Fitting an antibody to a charged surface of an N-acetyltransferase

How does an antibody grip a surface crowded with both kinds of charge? This site on an N-acetyltransferase from Georgenia yuyongxinii is largely helical, and it mixes arginines with acidic residues, a histidine and a few hydrophobic side chains. Covering a charged group strips away its water, so a binder has to offer a partner in return while also matching the local shape.

Target sequence: MDMVVRQAEEQFEAWVESRYAGRTQFIDDGGRRIFFHTEVAPEFGGQGVAQRLVGGALAQTWAAGLRVVPVCPFVRGYLTRHPELDGTVEAVTRETWHLVRDLLPPEERAAGMPVVEPT

Starting antibody Fv: VH: DVQLQESGPGLVKPSQSLSLTCSVTGYSTTSRYILNWIRQFPGNKLEWMGYIISDGSTKYNPSLKNRVSITRDTSKNQFFLKLNSVTAEDTARYYCTRLEFDSEYWGQGTLVTVSA VL: DIVMTQSQKFMSTSVGDRVSITCKASQNINKMLAWYQQKPGQSPKLLIYSAYKRATGVPDRFTGSGSGTDFTLTINNMKSEDLADYFCQQENELPYTFGAGTKLELK

The two are predicted to dock like this:
Amino acid sequence: MDMVVRQAEEQFEAWVESRYAGRTQFIDDGGRRIFFHTEVAPEFGGQGVAQRLVGGALAQTWAAGLRVVPVCPFVRGYLTRHPELDGTVEAVTRETWHLVRDLLPPEERAAGMPVVEPT
Amino acid sequence: DVQLQESGPGLVKPSQSLSLTCSVTGYSTTSRYILNWIRQFPGNKLEWMGYIISDGSTKYNPSLKNRVSITRDTSKNQFFLKLNSVTAEDTARYYCTRLEFDSEYWGQGTLVTVSA
Amino acid sequence: DIVMTQSQKFMSTSVGDRVSITCKASQNINKMLAWYQQKPGQSPKLLIYSAYKRATGVPDRFTGSGSGTDFTLTINNMKSEDLADYFCQQENELPYTFGAGTKLELK
Repeated sequence: MDMVVRQAEEQFEAWVESRYAGRTQFIDDGGRRIFFHTEVAPEFGGQGVAQRLVGGALAQTWAAGLRVVPVCPFVRGYLTRHPELDGTVEAVTRETWHLVRDLLPPEERAAGMPVVEPT
Repeated sequence: DVQLQESGPGLVKPSQSLSLTCSVTGYSTTSRYILNWIRQFPGNKLEWMGYIISDGSTKYNPSLKNRVSITRDTSKNQFFLKLNSVTAEDTARYYCTRLEFDSEYWGQGTLVTVSA
Repeated sequence: DIVMTQSQKFMSTSVGDRVSITCKASQNINKMLAWYQQKPGQSPKLLIYSAYKRATGVPDRFTGSGSGTDFTLTINNMKSEDLADYFCQQENELPYTFGAGTKLELK
């Protein structure tokens, strides 16, 4: 399956053989990229599109010198499953959440702010 | 640490505009923030009026029906609240607050009375 | 707008007691709830955000719990300095909204 991950204005897109397959959406703020939503087109479900899309998006984000803020649950899960990645990740803070919550789909807003306990 | 101080006239006549200043002092470790205006009515009810964020964009409580505007002067580290067409129902203590990462700062508040 | 209800306007308590203050949201707000303390003549002070996380400098006798629509602020080993008004606020969606407050008083 030939897939391309390309950056658009406020999202990365997955394209399979010239067909749109999914996106991961972000906003940029102060040297950080805040990923807030990932979706895969229904006809491409179960084919690893979201993992390859997020992997490519993160790689391109770090190559651009930006820090990653993983509001999107899929991006957080991807980072957990890939501890070998050494790009800079910033925690989601209360300030971050206030910036993006209105952009989230209802089900992702319902999942709530990812709160990281201090160590 | 960051300190906030509200200032402005304590008495405003009905139908006029209320104008307040939030002066921010102290040292912040970040250029990113959310600055809110919140008021507290007699009887202690709190109302969020709106905010301005570090990129200058604003959000307002729809209950204020476009009577409110929040602006800033970044060179003076000051933030401004303007509330148009006031009535006695706008009598309250007005606070500015500032959110940086997880830290929240409040001013002491300034009482504004709307009376003929 | 999301309505935040604190059903008890006043609560009588004693120093050393365990006190629980409740707050109910009119719809699911996940864990996006903050608690504020306001002592007489002072501005509100953030105690808890994200339903359970203590703000910097807040003693560990203050704990928050709940998710969805029902939330509780608990004060263990209540001290005289804890006599204050307590407000909940949802921060799940705009406009942000506050409860009407619960005043702790001595018996």

Binder residues carry the prefix H: for the heavy chain or L: for the light chain, and target residues have none. Numbering runs sequentially along each chain. Every structure and outcome here is computed from models of the complex, not measured. Each mutant is made from, and compared with, the best design so far, called the reference.

Mutant 1. Problem: H:Leu99, in CDR-H3, rests against Arg94, Glu95 and His98 on a target helix. What does H:Leu99→Tyr do? Solution: The mutant is a poorer predicted binder, and leucine stays. The model cannot place it reliably, but a rigid phenol ring may be too large for this spot.

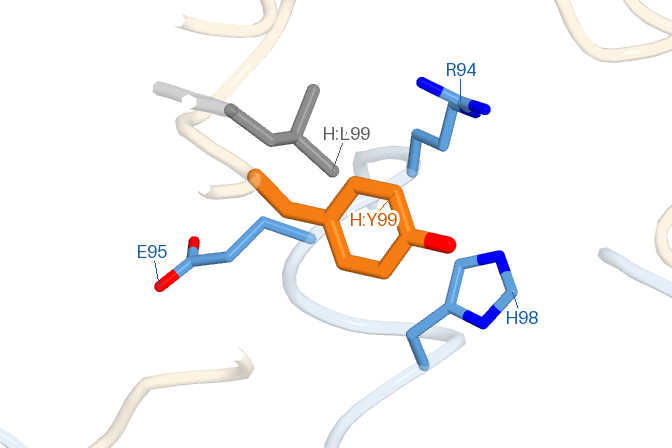
H:Leu99→Tyr, with the old side chain in gray, the new one in orange, and target residues Arg94, Glu95 and His98 in blue. Each close-up shows one of several predicted models, with close polar atoms joined by dashes; the text counts only contacts that most of the models share.

Mutant 2. Problem: L:Glu91, in CDR-L3, lies against Arg94 and His98, forming a salt bridge with the first and a hydrogen bond with the second. How does L:Glu91→Leu fare? Solution: Predicted affinity falls. No dependable pose emerges, though leucine can make neither polar bond, which probably accounts for the loss.

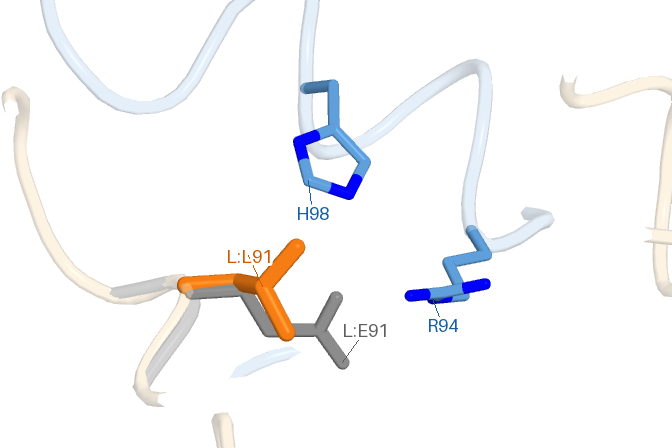
L:Glu91→Leu, laid onto the reference pose beside Arg94 and His98.

Mutant 3. Problem: What if H:Leu99→Lys puts a charge where leucine meets Arg94, Glu95 and His98? Solution: The replacement is predicted to be damaging, and its contacts are uncertain. Lysine could in principle pair with Glu95, but its long, charged chain may fit badly so near Arg94.

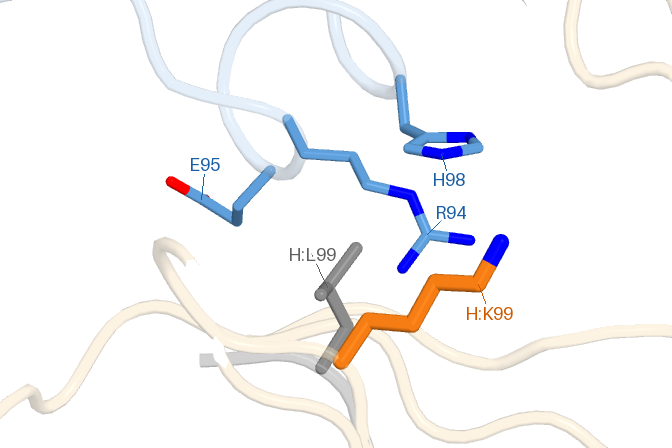
H:Leu99→Lys, overlaid on the reference pose with Arg94, Glu95 and His98.

Mutant 4. Problem: H:Leu99→Trp presents a broad aromatic face to the same stretch of helix. What follows? Solution: By the model, this mutant is less likely to bind, and its placement is unresolved. With tyrosine, lysine and tryptophan all behind leucine, the position seems to suit a compact hydrophobic side chain.

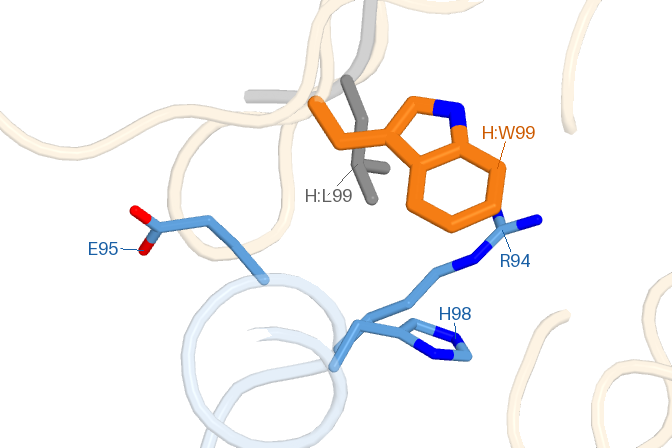
H:Leu99→Trp next to Arg94, Glu95 and His98.

Mutant 5. Problem: Framework residue L:Tyr49 touches Arg94. In CDR-L3, L:Glu91 bonds to Arg94 and His98, L:Glu93 pairs with Arg109, and L:Leu94 leans on Arg101. What comes of combining L:Tyr49→Thr, L:Glu91→Lys, L:Glu93→Tyr and L:Leu94→Glu? Solution: Predicted affinity drops, and the modelled arrangement is unreliable. Removing acidic partners of arginines and putting lysine near Arg94 are plausible causes, but no single replacement can be blamed.

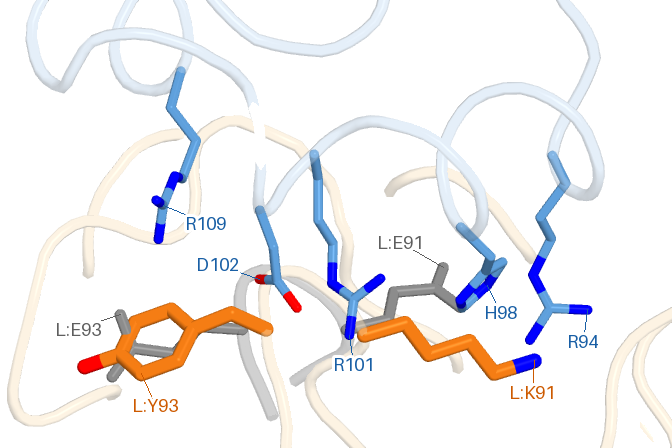
L:Glu91→Lys and L:Glu93→Tyr, laid onto the reference pose with Arg94, His98, Arg101, Asp102 and Arg109.

Mutant 6. Problem: In CDR-H3, H:Asp102 hydrogen-bonds to the backbone of Arg94, and H:Glu104 pairs with its charge. L:Asn30, in CDR-L1, bonds to the Arg109 backbone and touches Ala110, while L:Tyr96, in CDR-L3, contacts and hydrogen-bonds to His98 and Arg101. What happens with H:Asp102→Lys, H:Glu104→Met, L:Asn30→Gly and L:Tyr96→Ile together? Solution: The result is a poorer predicted binder with no clear pose. Giving up so many polar partners probably hurts, though the individual effects cannot be separated.

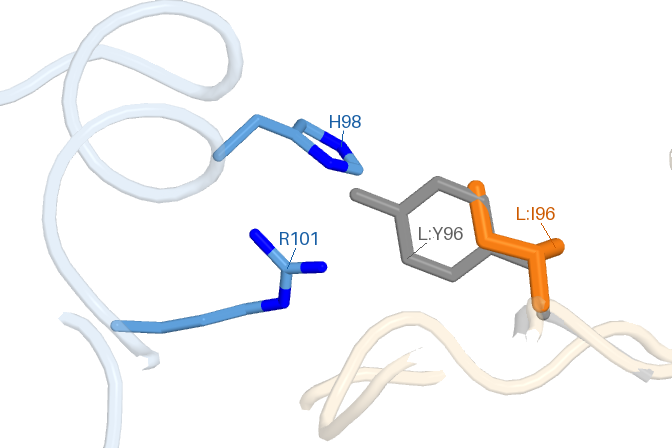
L:Tyr96→Ile, superimposed on the reference pose near His98 and Arg101.

Mutant 7. Problem: L:Asn30 meets Ala110 and the backbone of Arg109. What is the effect of L:Asn30→Asp, which keeps the shape and adds a charge? Solution: Binding becomes less likely, by the model. The new geometry is uncertain, but if the asparagine amide donates a hydrogen bond to a backbone carbonyl, aspartate cannot stand in for it.

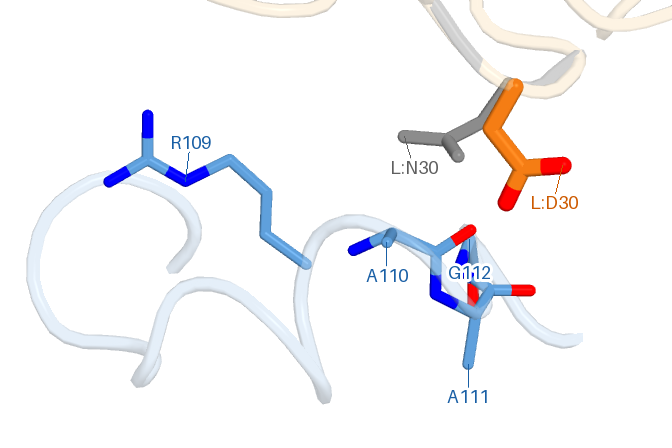
L:Asn30→Asp, laid onto the reference pose alongside Arg109, Ala110, Ala111 and Gly112.

Mutant 8. Problem: H:Tyr51, in CDR-H2, only grazes His98 and Arg101. How does an acid do here, as H:Tyr51→Glu? Solution: Predicted affinity falls, and the model settles on no trustworthy complex. The tyrosine's faint contacts do not explain why.

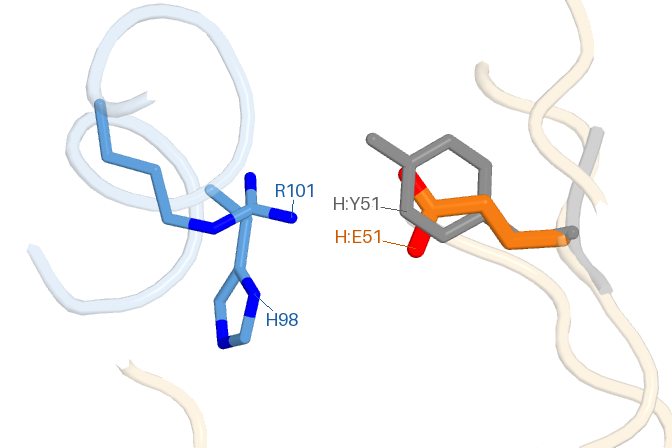
H:Tyr51→Glu, overlaid on the reference pose with His98 and Arg101.

Mutant 9. Problem: H:Asp102 hydrogen-bonds to the Arg94 backbone. What does the longer, neutral side chain of H:Asp102→Gln bring? Solution: It is predicted to be damaging, so the starting design remains the reference. New contacts cannot be assigned, but a short carboxylate may be better placed to accept a bond from the backbone NH.

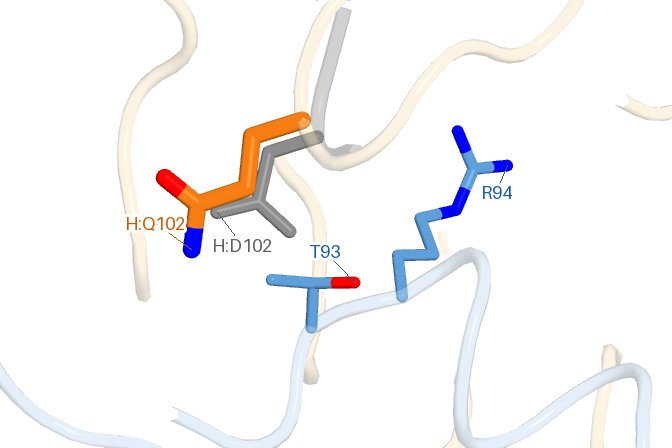
H:Asp102→Gln, superimposed on the reference pose by Thr93 and Arg94.

Mutant 10. Problem: H:Phe101, in CDR-H3, sits against Thr93 and makes a backbone-to-backbone hydrogen bond with Glu95. What if H:Phe101→Gly removes the side chain? Solution: Predicted affinity rises, and this mutant becomes the reference. The backbone bond survives without the Thr93 contact. Elsewhere, H:Leu99 eases away from His98, L:Met32 from Met113, and L:Leu94 from Arg101. Lost contacts alone do not explain a gain; perhaps glycine lets the loop settle with less strain.

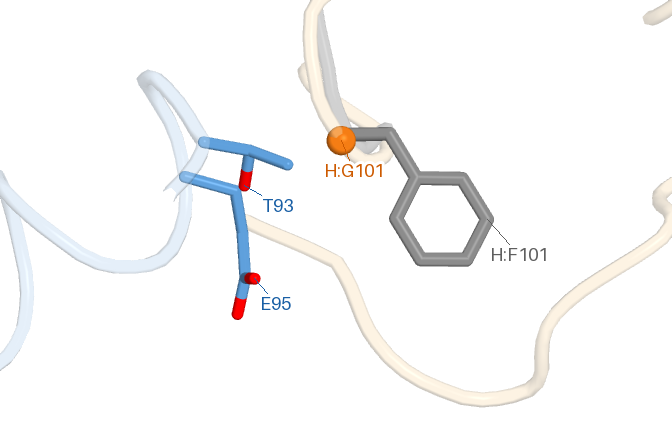
H:Phe101→Gly beside Thr93 and Glu95.

Mutant 11. Problem: H:Glu104 forms a salt bridge with Arg94. How does H:Glu104→Ser compare? Solution: It makes a poorer predicted binder, so glutamate stays. Serine finds no lasting target contact. H:Arg32 shifts from the target's Arg32 and Arg67 toward its Asp29 and Leu99, and H:Lys59 gains a salt bridge with the target's Asp102. These changes apparently fail to repay the lost pairing with Arg94.

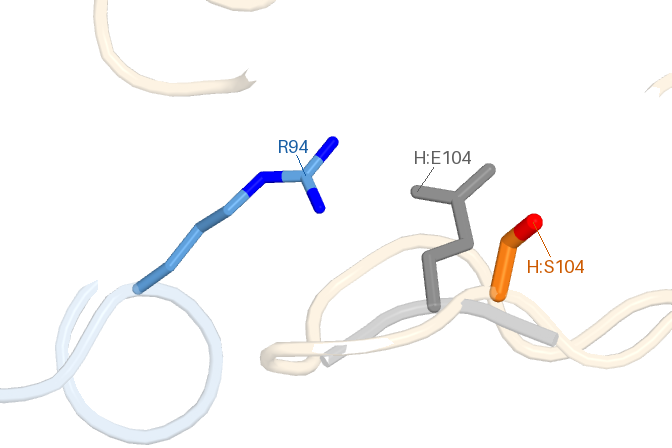
H:Glu104→Ser near Arg94.

Mutant 12. Problem: H:Ile34, in CDR-H1, lies against Glu95 and His98. What results from H:Ile34→Glu? Solution: The mutant is a far better predicted binder and takes over as the reference. Glutamate gives up the Glu95 contact but stays against His98 and adds a hydrogen bond to it. H:Leu99 regains its packing with His98, while L:Tyr96 loses its own. A likely reason for the gain is that the covered histidine now has a polar partner where it had only hydrocarbon.

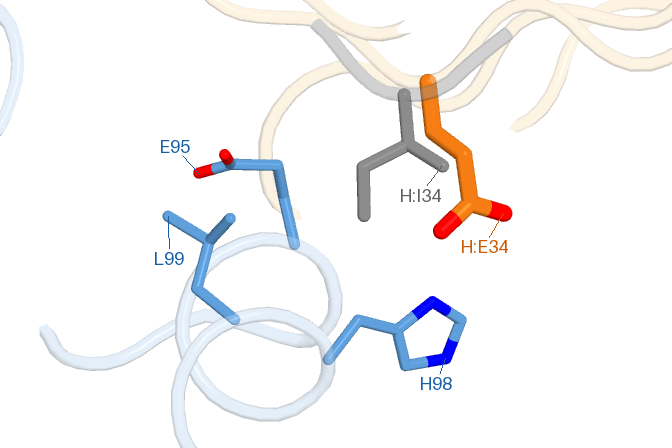
H:Ile34→Glu with target residues Glu95, His98 and Leu99.

Mutant 13. Problem: H:Gly101 bonds to the Glu95 backbone, and L:Lys53, in CDR-L2, touches Val115. L:Ala34, in CDR-L1, just brushes Arg94, as L:Leu94 does Arg101. What do H:Gly101→Phe, L:Ala34→Val, L:Lys53→Thr and L:Leu94→Val do together? Solution: Predicted affinity falls sharply, and none is kept. Phenylalanine regains Thr93 and keeps the backbone bond, both valines make only marginal contact, and threonine loses Val115. L:Tyr52 picks up Pro118, while H:Arg32 loses bonds to Asp29 and Gly30. Undoing mutant 10 probably contributes, but its share is unknown.

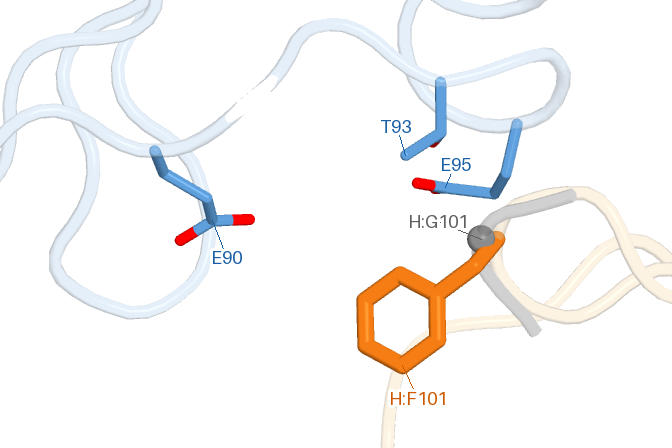
H:Gly101→Phe with Glu90, Thr93 and Glu95.

Mutant 14. Problem: H:Arg32, in CDR-H1, forms a salt bridge with Asp29 and a hydrogen bond to the Gly30 backbone. It also touches the target's Arg32 and lies near Arg67, both positive like itself. What does H:Arg32→Leu change? Solution: The replacement is predicted to be tolerated, with about the same affinity, and the reference stands. Leucine keeps only the packing against the target's Arg32. Relief from repulsion may roughly offset the lost bonds.

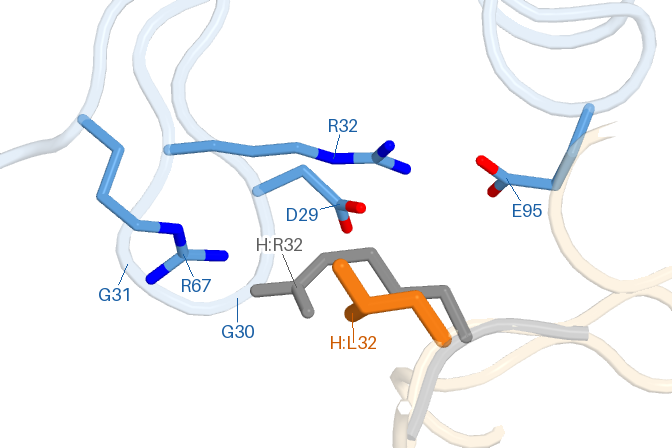
H:Arg32→Leu among target residues Asp29, Gly30, Arg32 and Arg67.

Mutant 15. Problem: H:Arg32 has the same mixed surroundings. In CDR-H2, H:Tyr51 skims Arg101 and H:Asp55 has no consistent target contact, while L:Ser50, in CDR-L2, rests on Met113. How do H:Arg32→Leu, H:Tyr51→Phe, H:Asp55→Gly and L:Ser50→Glu fare as a set? Solution: They are predicted to be advantageous, and all enter the reference. Leucine lies against the target's Gly30 and Arg32, and glutamate keeps the Met113 contact while adding a hydrogen bond to its backbone. Phenylalanine still only skims Arg101, and glycine remains without a partner. The new bond may help, but it is not isolated. Since leucine alone changes little, the gain seems to need at least one of its companions.

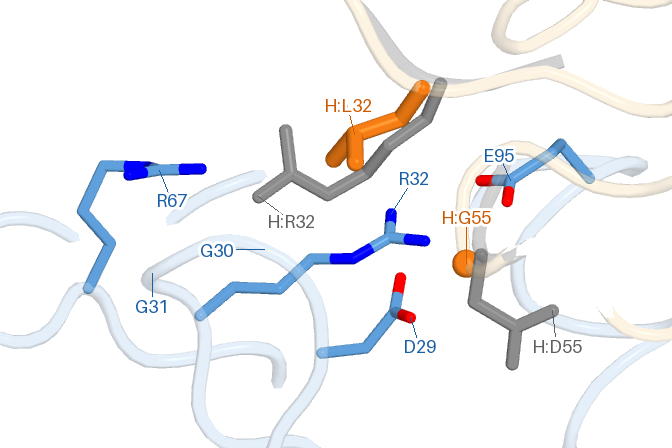
H:Arg32→Leu and H:Asp55→Gly, with target residues Asp29, Gly30, Arg32 and Arg67.

Mutant 15 is the best design overall, a far better predicted binder than the start, with a confidently modelled interface. It carries H:Arg32→Leu, H:Ile34→Glu, H:Tyr51→Phe, H:Asp55→Gly, H:Phe101→Gly and L:Ser50→Glu.

Final sequence: VH: DVQLQESGPGLVKPSQSLSLTCSVTGYSTTSLYELNWIRQFPGNKLEWMGFIISGGSTKYNPSLKNRVSITRDTSKNQFFLKLNSVTAEDTARYYCTRLEGDSEYWGQGTLVTVSA VL: DIVMTQSQKFMSTSVGDRVSITCKASQNINKMLAWYQQKPGQSPKLLIYEAYKRATGVPDRFTGSGSGTDFTLTINNMKSEDLADYFCQQENELPYTFGAGTKLELK

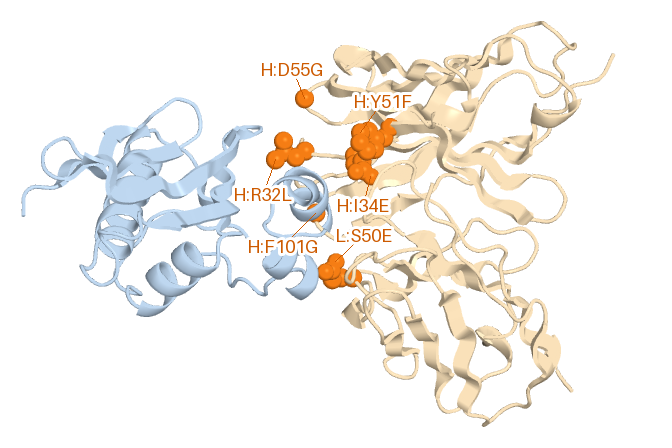
The whole final complex, with the target in pale blue, the binder in pale orange, and side chains that differ from the start as orange spheres.

What does this target want from a binder? The predictions favor polar partners around Arg94 and His98. Acidic H:Glu104 and L:Glu91 pair with Arg94, and the short H:Asp102 holds its backbone. His98 makes hydrogen bonds with L:Glu91, L:Tyr96 and H:Glu34, the last supplying the largest predicted gain from a single replacement. In CDR-H3, the model prefers a compact hydrophobic residue at H:99 and glycine over phenylalanine at H:101.

Beyond this helix, the predictions favor the neutral amide of L:Asn30 over an acid, and they accept an aromatic ring at H:51 and either arginine or leucine at H:32. Glutamate at L:50 is supported only as part of a set. They argue against larger side chains at H:99, against removing the acids around Arg94, and against adding negative charge simply because an arginine is nearby, as at L:30 and H:51.